Scientist: The starting design is an 84-residue minibinder against the Fe2OG dioxygenase domain of Hyoscyamus niger hyoscyamine 6-dioxygenase.

Target: QIQMMLTNYYPPCPDPSSTLGSGGHYDGNLITLLQQDLPGLQQLIVKDATWIAVQPIPTAFVVNLGLTLKVITNEKFEGSIHRVVTDPTRDRVSIATLIGP

Starting binder: QNFDLSLLKIPLSSGSILFIDLLTPRDLREIFASDKDREEFKRQVIEAYRENGVSTKNLTIKLSSEPPKNKPHVIAQITIIRQN

Here is the predicted structure of the unmutated complex.
């Protein structure tokens, strides 16, 4: 079992409409627990092609389900595509704890 | 220079305990401003795990030696490999 904590830094971007902090993706691991300080995480609602914000809750984790979990559960559990947008004036820090087999 | 490290303990159904480091974004920026702060952060992480009864034998701490830049990057990586 491997556990990895990553602290991600996203600098401010004066034109956030032209630059993402992180492109849309799935996580490859089993489960990711995410702590975030400011808004920026979005998830894709595939049927509507719409990105919705995942607002920070100070005492809660965001739980992202990874591709490994999808495989080992025969696709019973599937995560969403998610991305990070930038803020024109504020940097953002997130702490992701990645859990793998 | 006292980094406010807390470990959140989550018991698992297997009987294992998952430890999650709780940090504040302000402390993270200050950690990566100098070599002295980075070394002190490592020492305090090791101490926090030891105080919670976790072996530090398989604990790896990698910190960026550069200040935050104009692009996204990872500034801290803490890896632990647990044996059954």

How does it sit?

Colleague: Its fourth strand pairs with the target strand running from Gln1 to Tyr9, while its second strand and first helix pack alongside. All structures and outcomes here are computed, and none has been measured.

Scientist: Binder Asp21, in strand two, touches target Met5; helical Leu28 touches target Thr7 and Ile95. Does D21L with L28I improve recognition?

Colleague: Yes, predicted recognition improves greatly. Both keep those contacts, and Ile28 adds target Val93. Leucine probably suits methionine better than a carboxylate does, though neither mutation is isolated. This mutant becomes the parent.

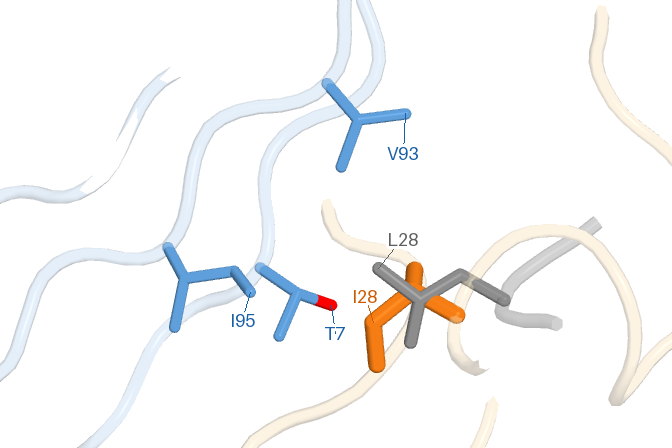
L28I beside target Thr7, Val93 and Ile95, with the old side chain gray, the new orange and target residues blue. Dashes in these pictures mark polar contacts in a single prediction; a bond that most other predictions lack is treated as absent in the text.

Scientist: Loop residue Asn70 grazes target Pro11; Ile81, in strand four, rests against target Ile2. What is expected of N70I with I81N?

Colleague: Binding is likely impaired relative to the parent. Ile70 stays peripheral, and Asn81 only brushes target Gln1 and Ile2, suggesting lost hydrophobic packing.

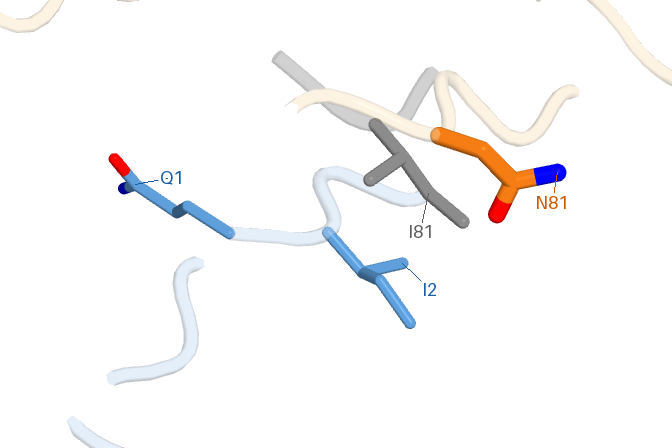
I81N beside target Gln1 and Ile2.

Scientist: Phe19's backbone, in strand two, hydrogen-bonds to target Gln3; loop residue Lys71 skims target Tyr9 and Pro11. Would F19Y with K71Y lower binding?

Colleague: Yes, it is predicted to drop. Tyr19 keeps the bond, Tyr71 finds no lasting partner, and binder Thr79 leaves target Ile2. The cause is unclear.

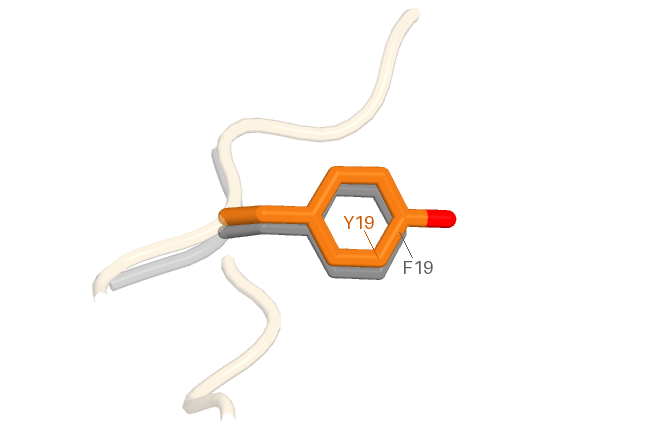
F19Y, with no target residue near enough to draw.

Scientist: Ile20 touches target Leu33; helical Arg29 forms salt bridges with target Asp37 and Asp91. How does I20F with R29K rank?

Colleague: The parent is predicted to bind more strongly. Phe20 adds target Phe61 and Thr97, but Lys29 bridges only to target Asp91. Arginine's broad guanidinium may span two carboxylates better.

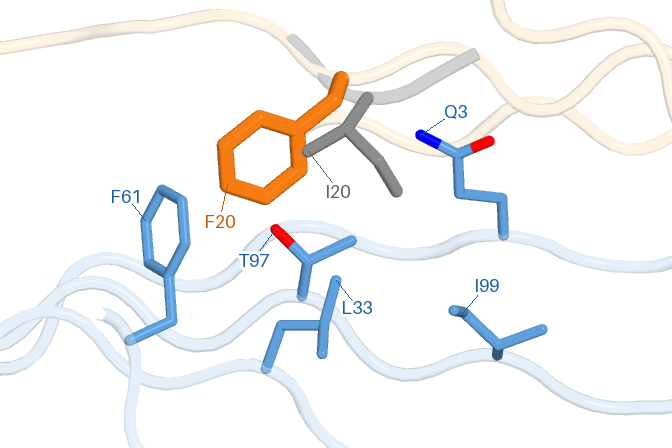
I20F among target Gln3, Leu33, Phe61, Thr97 and Ile99.

Scientist: Loop residue Thr24 grazes target Ile95, as Lys71 does target Tyr9 and Pro11. What do you predict for T24S with K71N?

Colleague: Probably no change in engagement. Both replacements stay polar and make the same glancing contacts, so little seems at stake.

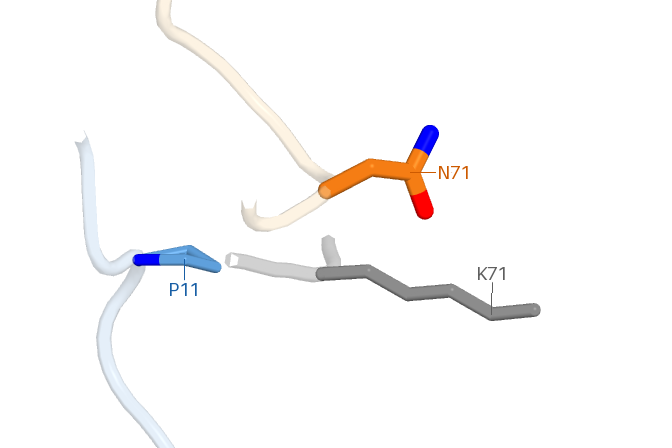
K71N beside target Pro11.

Scientist: Ile28 meets target Thr7, Val93 and Ile95; loop residue Pro72 meets target Tyr10, Pro11 and Gly21. Does I28N with P72F improve recognition?

Colleague: No, predicted recognition worsens sharply, and the binder cannot be placed reliably. An amide may suit that largely hydrophobic patch poorly, and losing proline may loosen the loop.

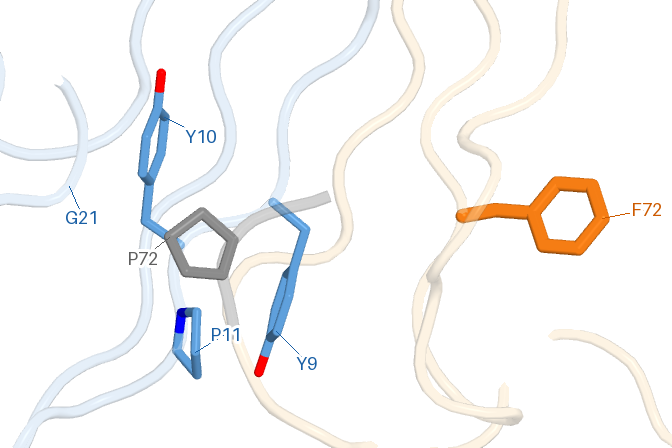
P72F laid onto the parent's pose, near target Tyr9, Tyr10, Pro11 and Gly21.

Scientist: In strand four, Thr79 touches target Ile2, and Ile80 pairs backbones with target Gln3. What is expected of T79F with I80H?

Colleague: Binding is likely much impaired. His80 keeps the pairing, while Phe79 contacts target Met4, which binder Gln77 loses. The rings may fit poorly here, though contacts hardly explain so large a loss.

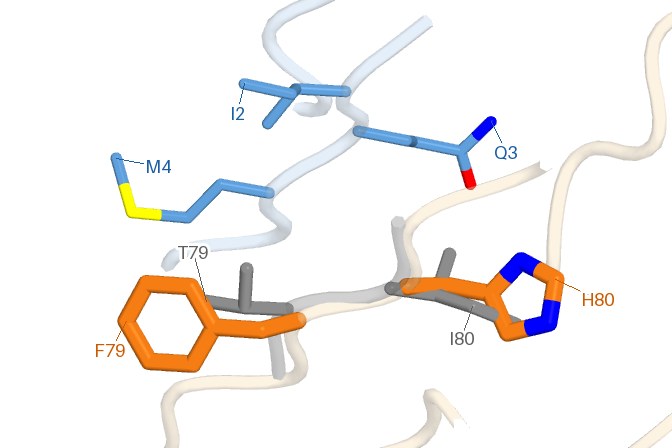
T79F and I80H beside target Ile2, Gln3 and Met4.

Scientist: Ile75 lies against target Tyr9 and pairs with target Thr7, as Ile80 does with target Gln3. Would I75Q with I80N lower binding?

Colleague: Yes, a drop is predicted. Those contacts survive, although binder Pro25 leaves target Ile95. Isoleucine's branched side chain favors strands, so the amides may support this one less well.

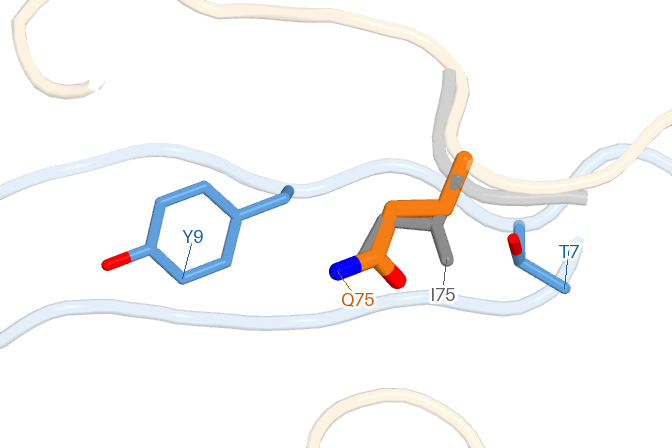
I75Q beside target Thr7 and Tyr9.

Scientist: Thr24 skims target Ile95, and Arg29 bridges both target aspartates. Rank T24M with R29H against the parent.

Colleague: The parent is predicted to be far stronger. Met24 settles against target Ile95, but His29 merely brushes target Asp91, and the binder shifts. Shorter and mostly neutral, histidine probably cannot sustain the salt bridges.

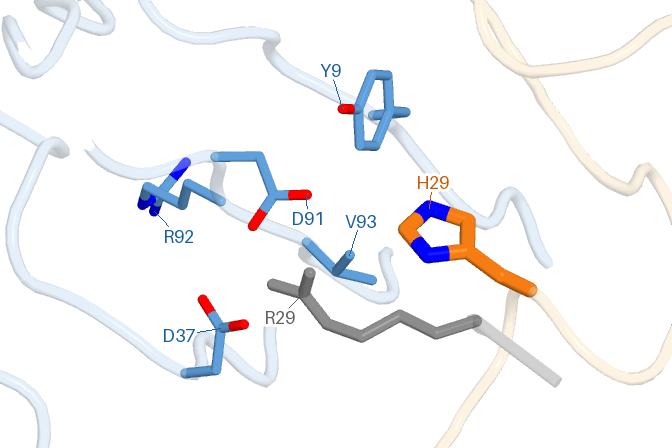
R29H among target Tyr9, Asp37, Asp91, Arg92 and Val93.

Scientist: Ile75 pairs with target Thr7; Ile78 both pairs with and packs against target Met5. What follows from I75V with I78E?

Colleague: Engagement is predicted to be much weaker. The strand slips, with Val75 pairing to target Tyr9 and Glu78 meeting target Met4 and Leu6. Burying a charge beside methionine is plausibly too costly.

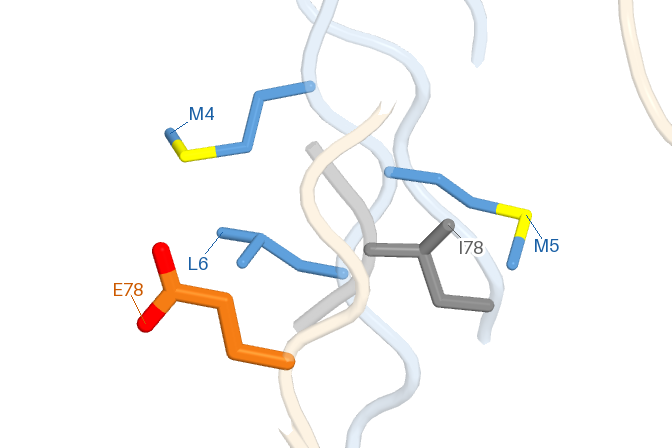
I78E near target Met4, Met5 and Leu6, with the parent laid onto the new pose.

Scientist: Leu22, in strand two, touches target Phe61, while Arg29 holds the target aspartates. Does L22F with R29E improve recognition?

Colleague: No, predicted recognition worsens. Phe22 adds target Leu33, but binder Leu21 loses target Met5, and Glu29 has no stable contact. The aspartates probably repel it.

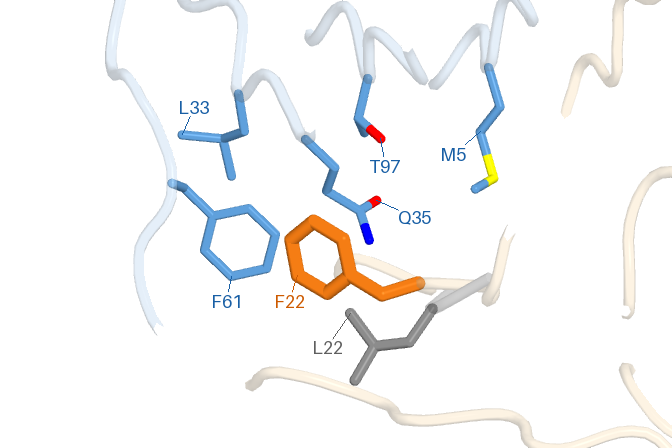
L22F among target Met5, Leu33, Gln35, Phe61 and Thr97.

Scientist: Loop residue Leu23 touches target Met5 and Ile95; His73 pairs with and leans on target Tyr9. What is expected of L23V with H73K?

Colleague: Binding is likely comparable to the parent's. Val23 keeps its packing but loses a backbone bond to target Gln35; Lys73 keeps only the pairing. What remains apparently suffices.

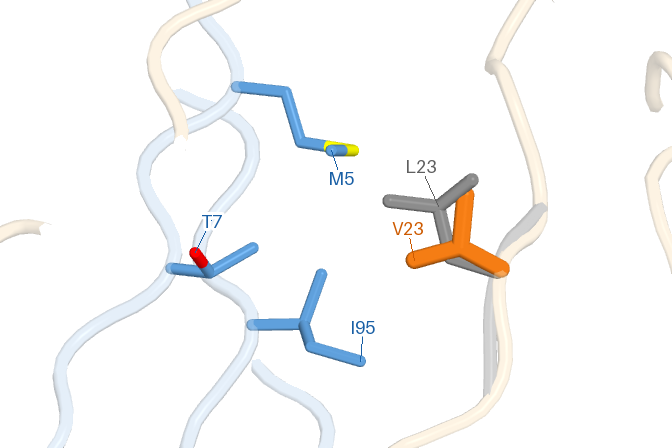
L23V beside target Met5, Thr7 and Ile95.

Scientist: Asn70 and Lys71 both graze target Pro11. Would N70D with K71N lower binding?

Colleague: Yes, it is predicted to fall. Asp70 makes no lasting contact, Asn71 brushes target Asn8, and binder Pro72 leaves target Tyr10. K71N was tolerated alongside T24S, so the aspartate, or the combination, may unsettle the loop.

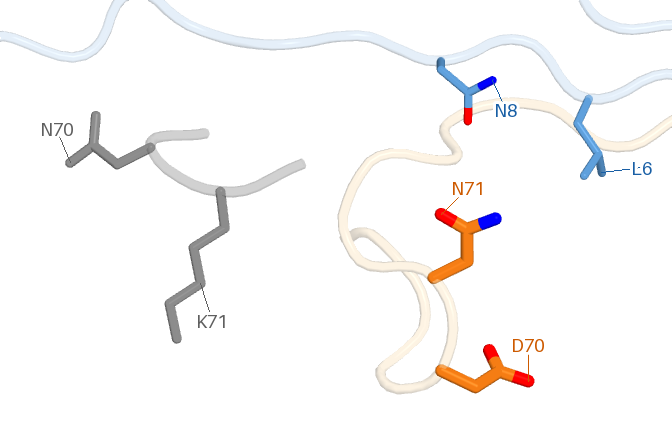
N70D and K71N near target Leu6 and Asn8, with the parent laid onto the new pose.

Scientist: Leu18, in strand two, skims target Gln1, Gln3 and Ile99; Thr79 touches target Ile2. How does L18N with T79V rank?

Colleague: The parent is predicted to be stronger. Asn18 hydrogen-bonds to target Gln3, and Val79 switches to target Met4 and Leu6. The new bond may not repay stripping water from the amide.

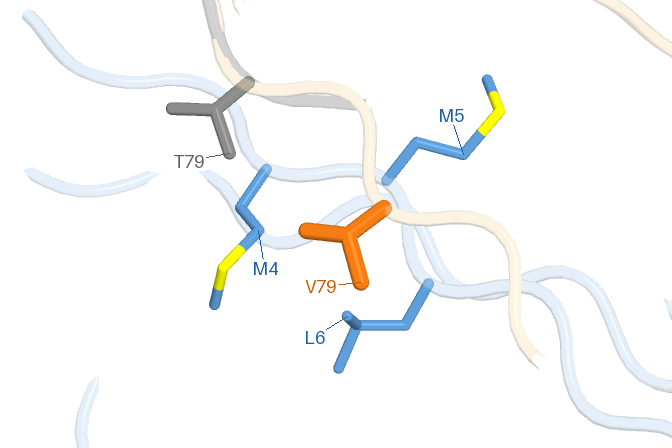
T79V near target Met4, Met5 and Leu6, with the parent laid onto the new pose.

Scientist: Midway along strand four, Ala76 pairs with target Thr7, and Gln77 covers target Met4 and Leu6. What do you predict for A76S with Q77K?

Colleague: Probably weaker engagement. The binder shifts, both replacements make only glancing contact, and its His73 and Ile75 lose their original pairing. Added polarity and charge may disturb this close fit.

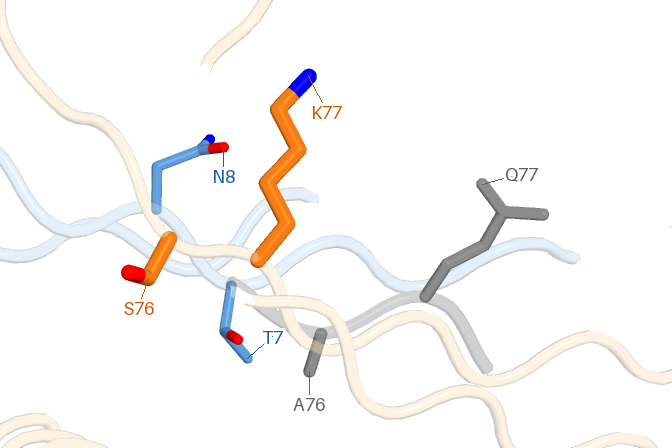
A76S and Q77K near target Thr7 and Asn8, with the parent laid onto the new pose.

Scientist: Phe19's backbone bonds to target Gln3, and Ile78 sits against target Met5. Does F19M with I78V improve recognition?

Colleague: No, predicted recognition worsens. Met19 bonds to target Gln1 instead. Val78 keeps its contacts, but binder Ala76 loses packing against target Thr7, hinting at a less snug strand.

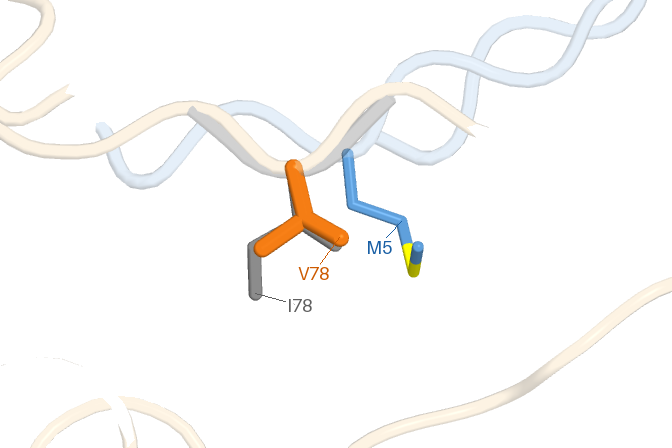
I78V beside target Met5.

Scientist: Loop residue Pro68 and strand residue Ile75 both touch target Tyr9. What is expected of P68E with I75A?

Colleague: Binding is likely impaired. Ala75 retains its backbone pairing, but neither replacement packs against the tyrosine. Binder Phe32 now does, apparently without making up the lost nonpolar contact.

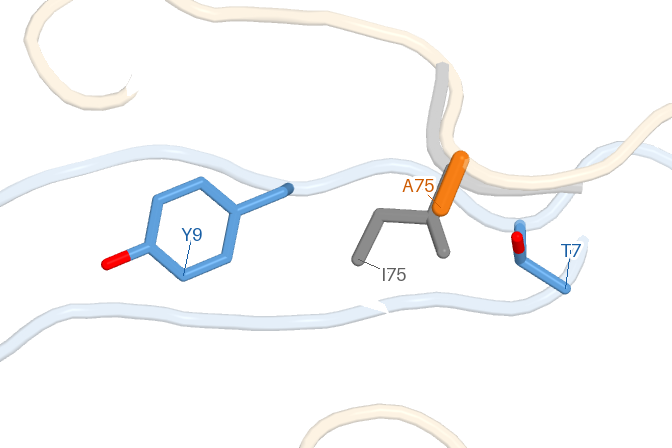
I75A beside target Thr7 and Tyr9.

Scientist: Val74 skims target Leu6 through Asn8, and Ile78 pairs with target Met5. Would V74A with I78V lower binding?

Colleague: Yes, it is predicted to drop. The strand slides two residues, pairing Val78 with target Thr7 and bringing Ala74 to target Tyr10. Smaller side chains may define the alignment less firmly, though Val78 stayed put alongside F19M.

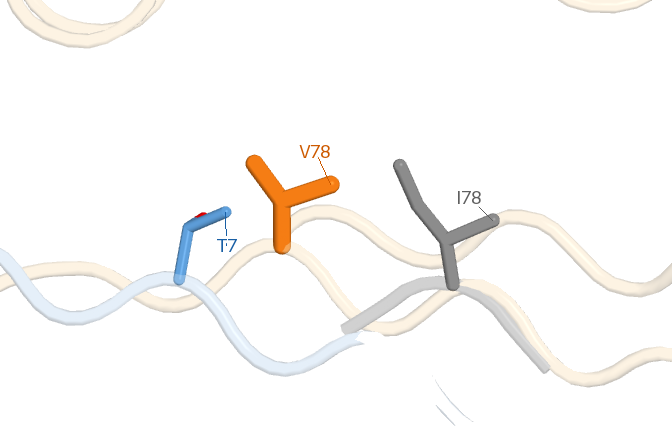
I78V near target Thr7, with the parent laid onto the new pose.

Scientist: Phe19 and Arg82, in strands two and four, make backbone bonds to target Gln3 and Gln1 respectively. Rank F19P with R82F against the parent.

Colleague: The mutant is predicted to bind more strongly and becomes the parent. Both bonds persist, and Phe82 adds packing against both target glutamines. Its ring may secure the strand's end, while proline may stiffen strand two; their contributions cannot be separated.

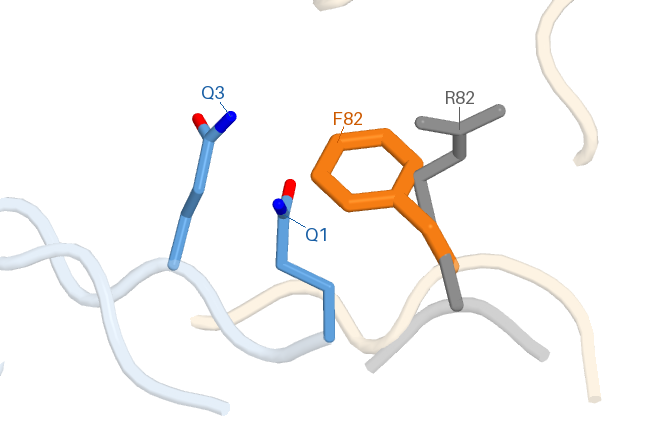
R82F beside target Gln1 and Gln3.

Scientist: Which design is best overall?

Colleague: The one carrying F19P, D21L, L28I and R82F. Its interface is confidently modelled, and its predicted binding is far better than the starting design's.

Final binder: QNFDLSLLKIPLSSGSILPILLLTPRDIREIFASDKDREEFKRQVIEAYRENGVSTKNLTIKLSSEPPKNKPHVIAQITIIFQN

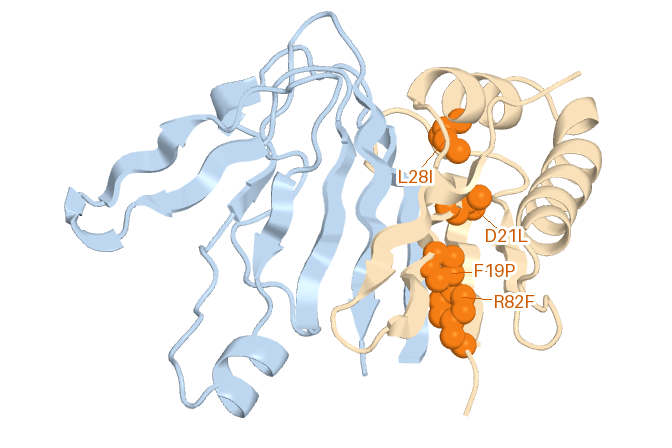
The final complex, with the target pale blue, the binder pale orange and side chains changed from the start as orange spheres.

Scientist: What does this target want from a binder?

Colleague: The predictions favor a strand, binder residues 73 to 82, paired with target Tyr9 through Gln1. The best version has isoleucines at 75, 78 and 80, alanine at 76 and phenylalanine at 82, with proline at 19 in strand two. They also favor aliphatic side chains at binder positions 21, 23 and 28 over target Met5, Val93 and Ile95, and arginine at 29 reaching target Asp37 and Asp91.

They disfavor replacing that arginine, putting polar groups at 28 or 78, and swaps that let the strand slip. Since the mutations came in pairs, each single-position preference remains an inference.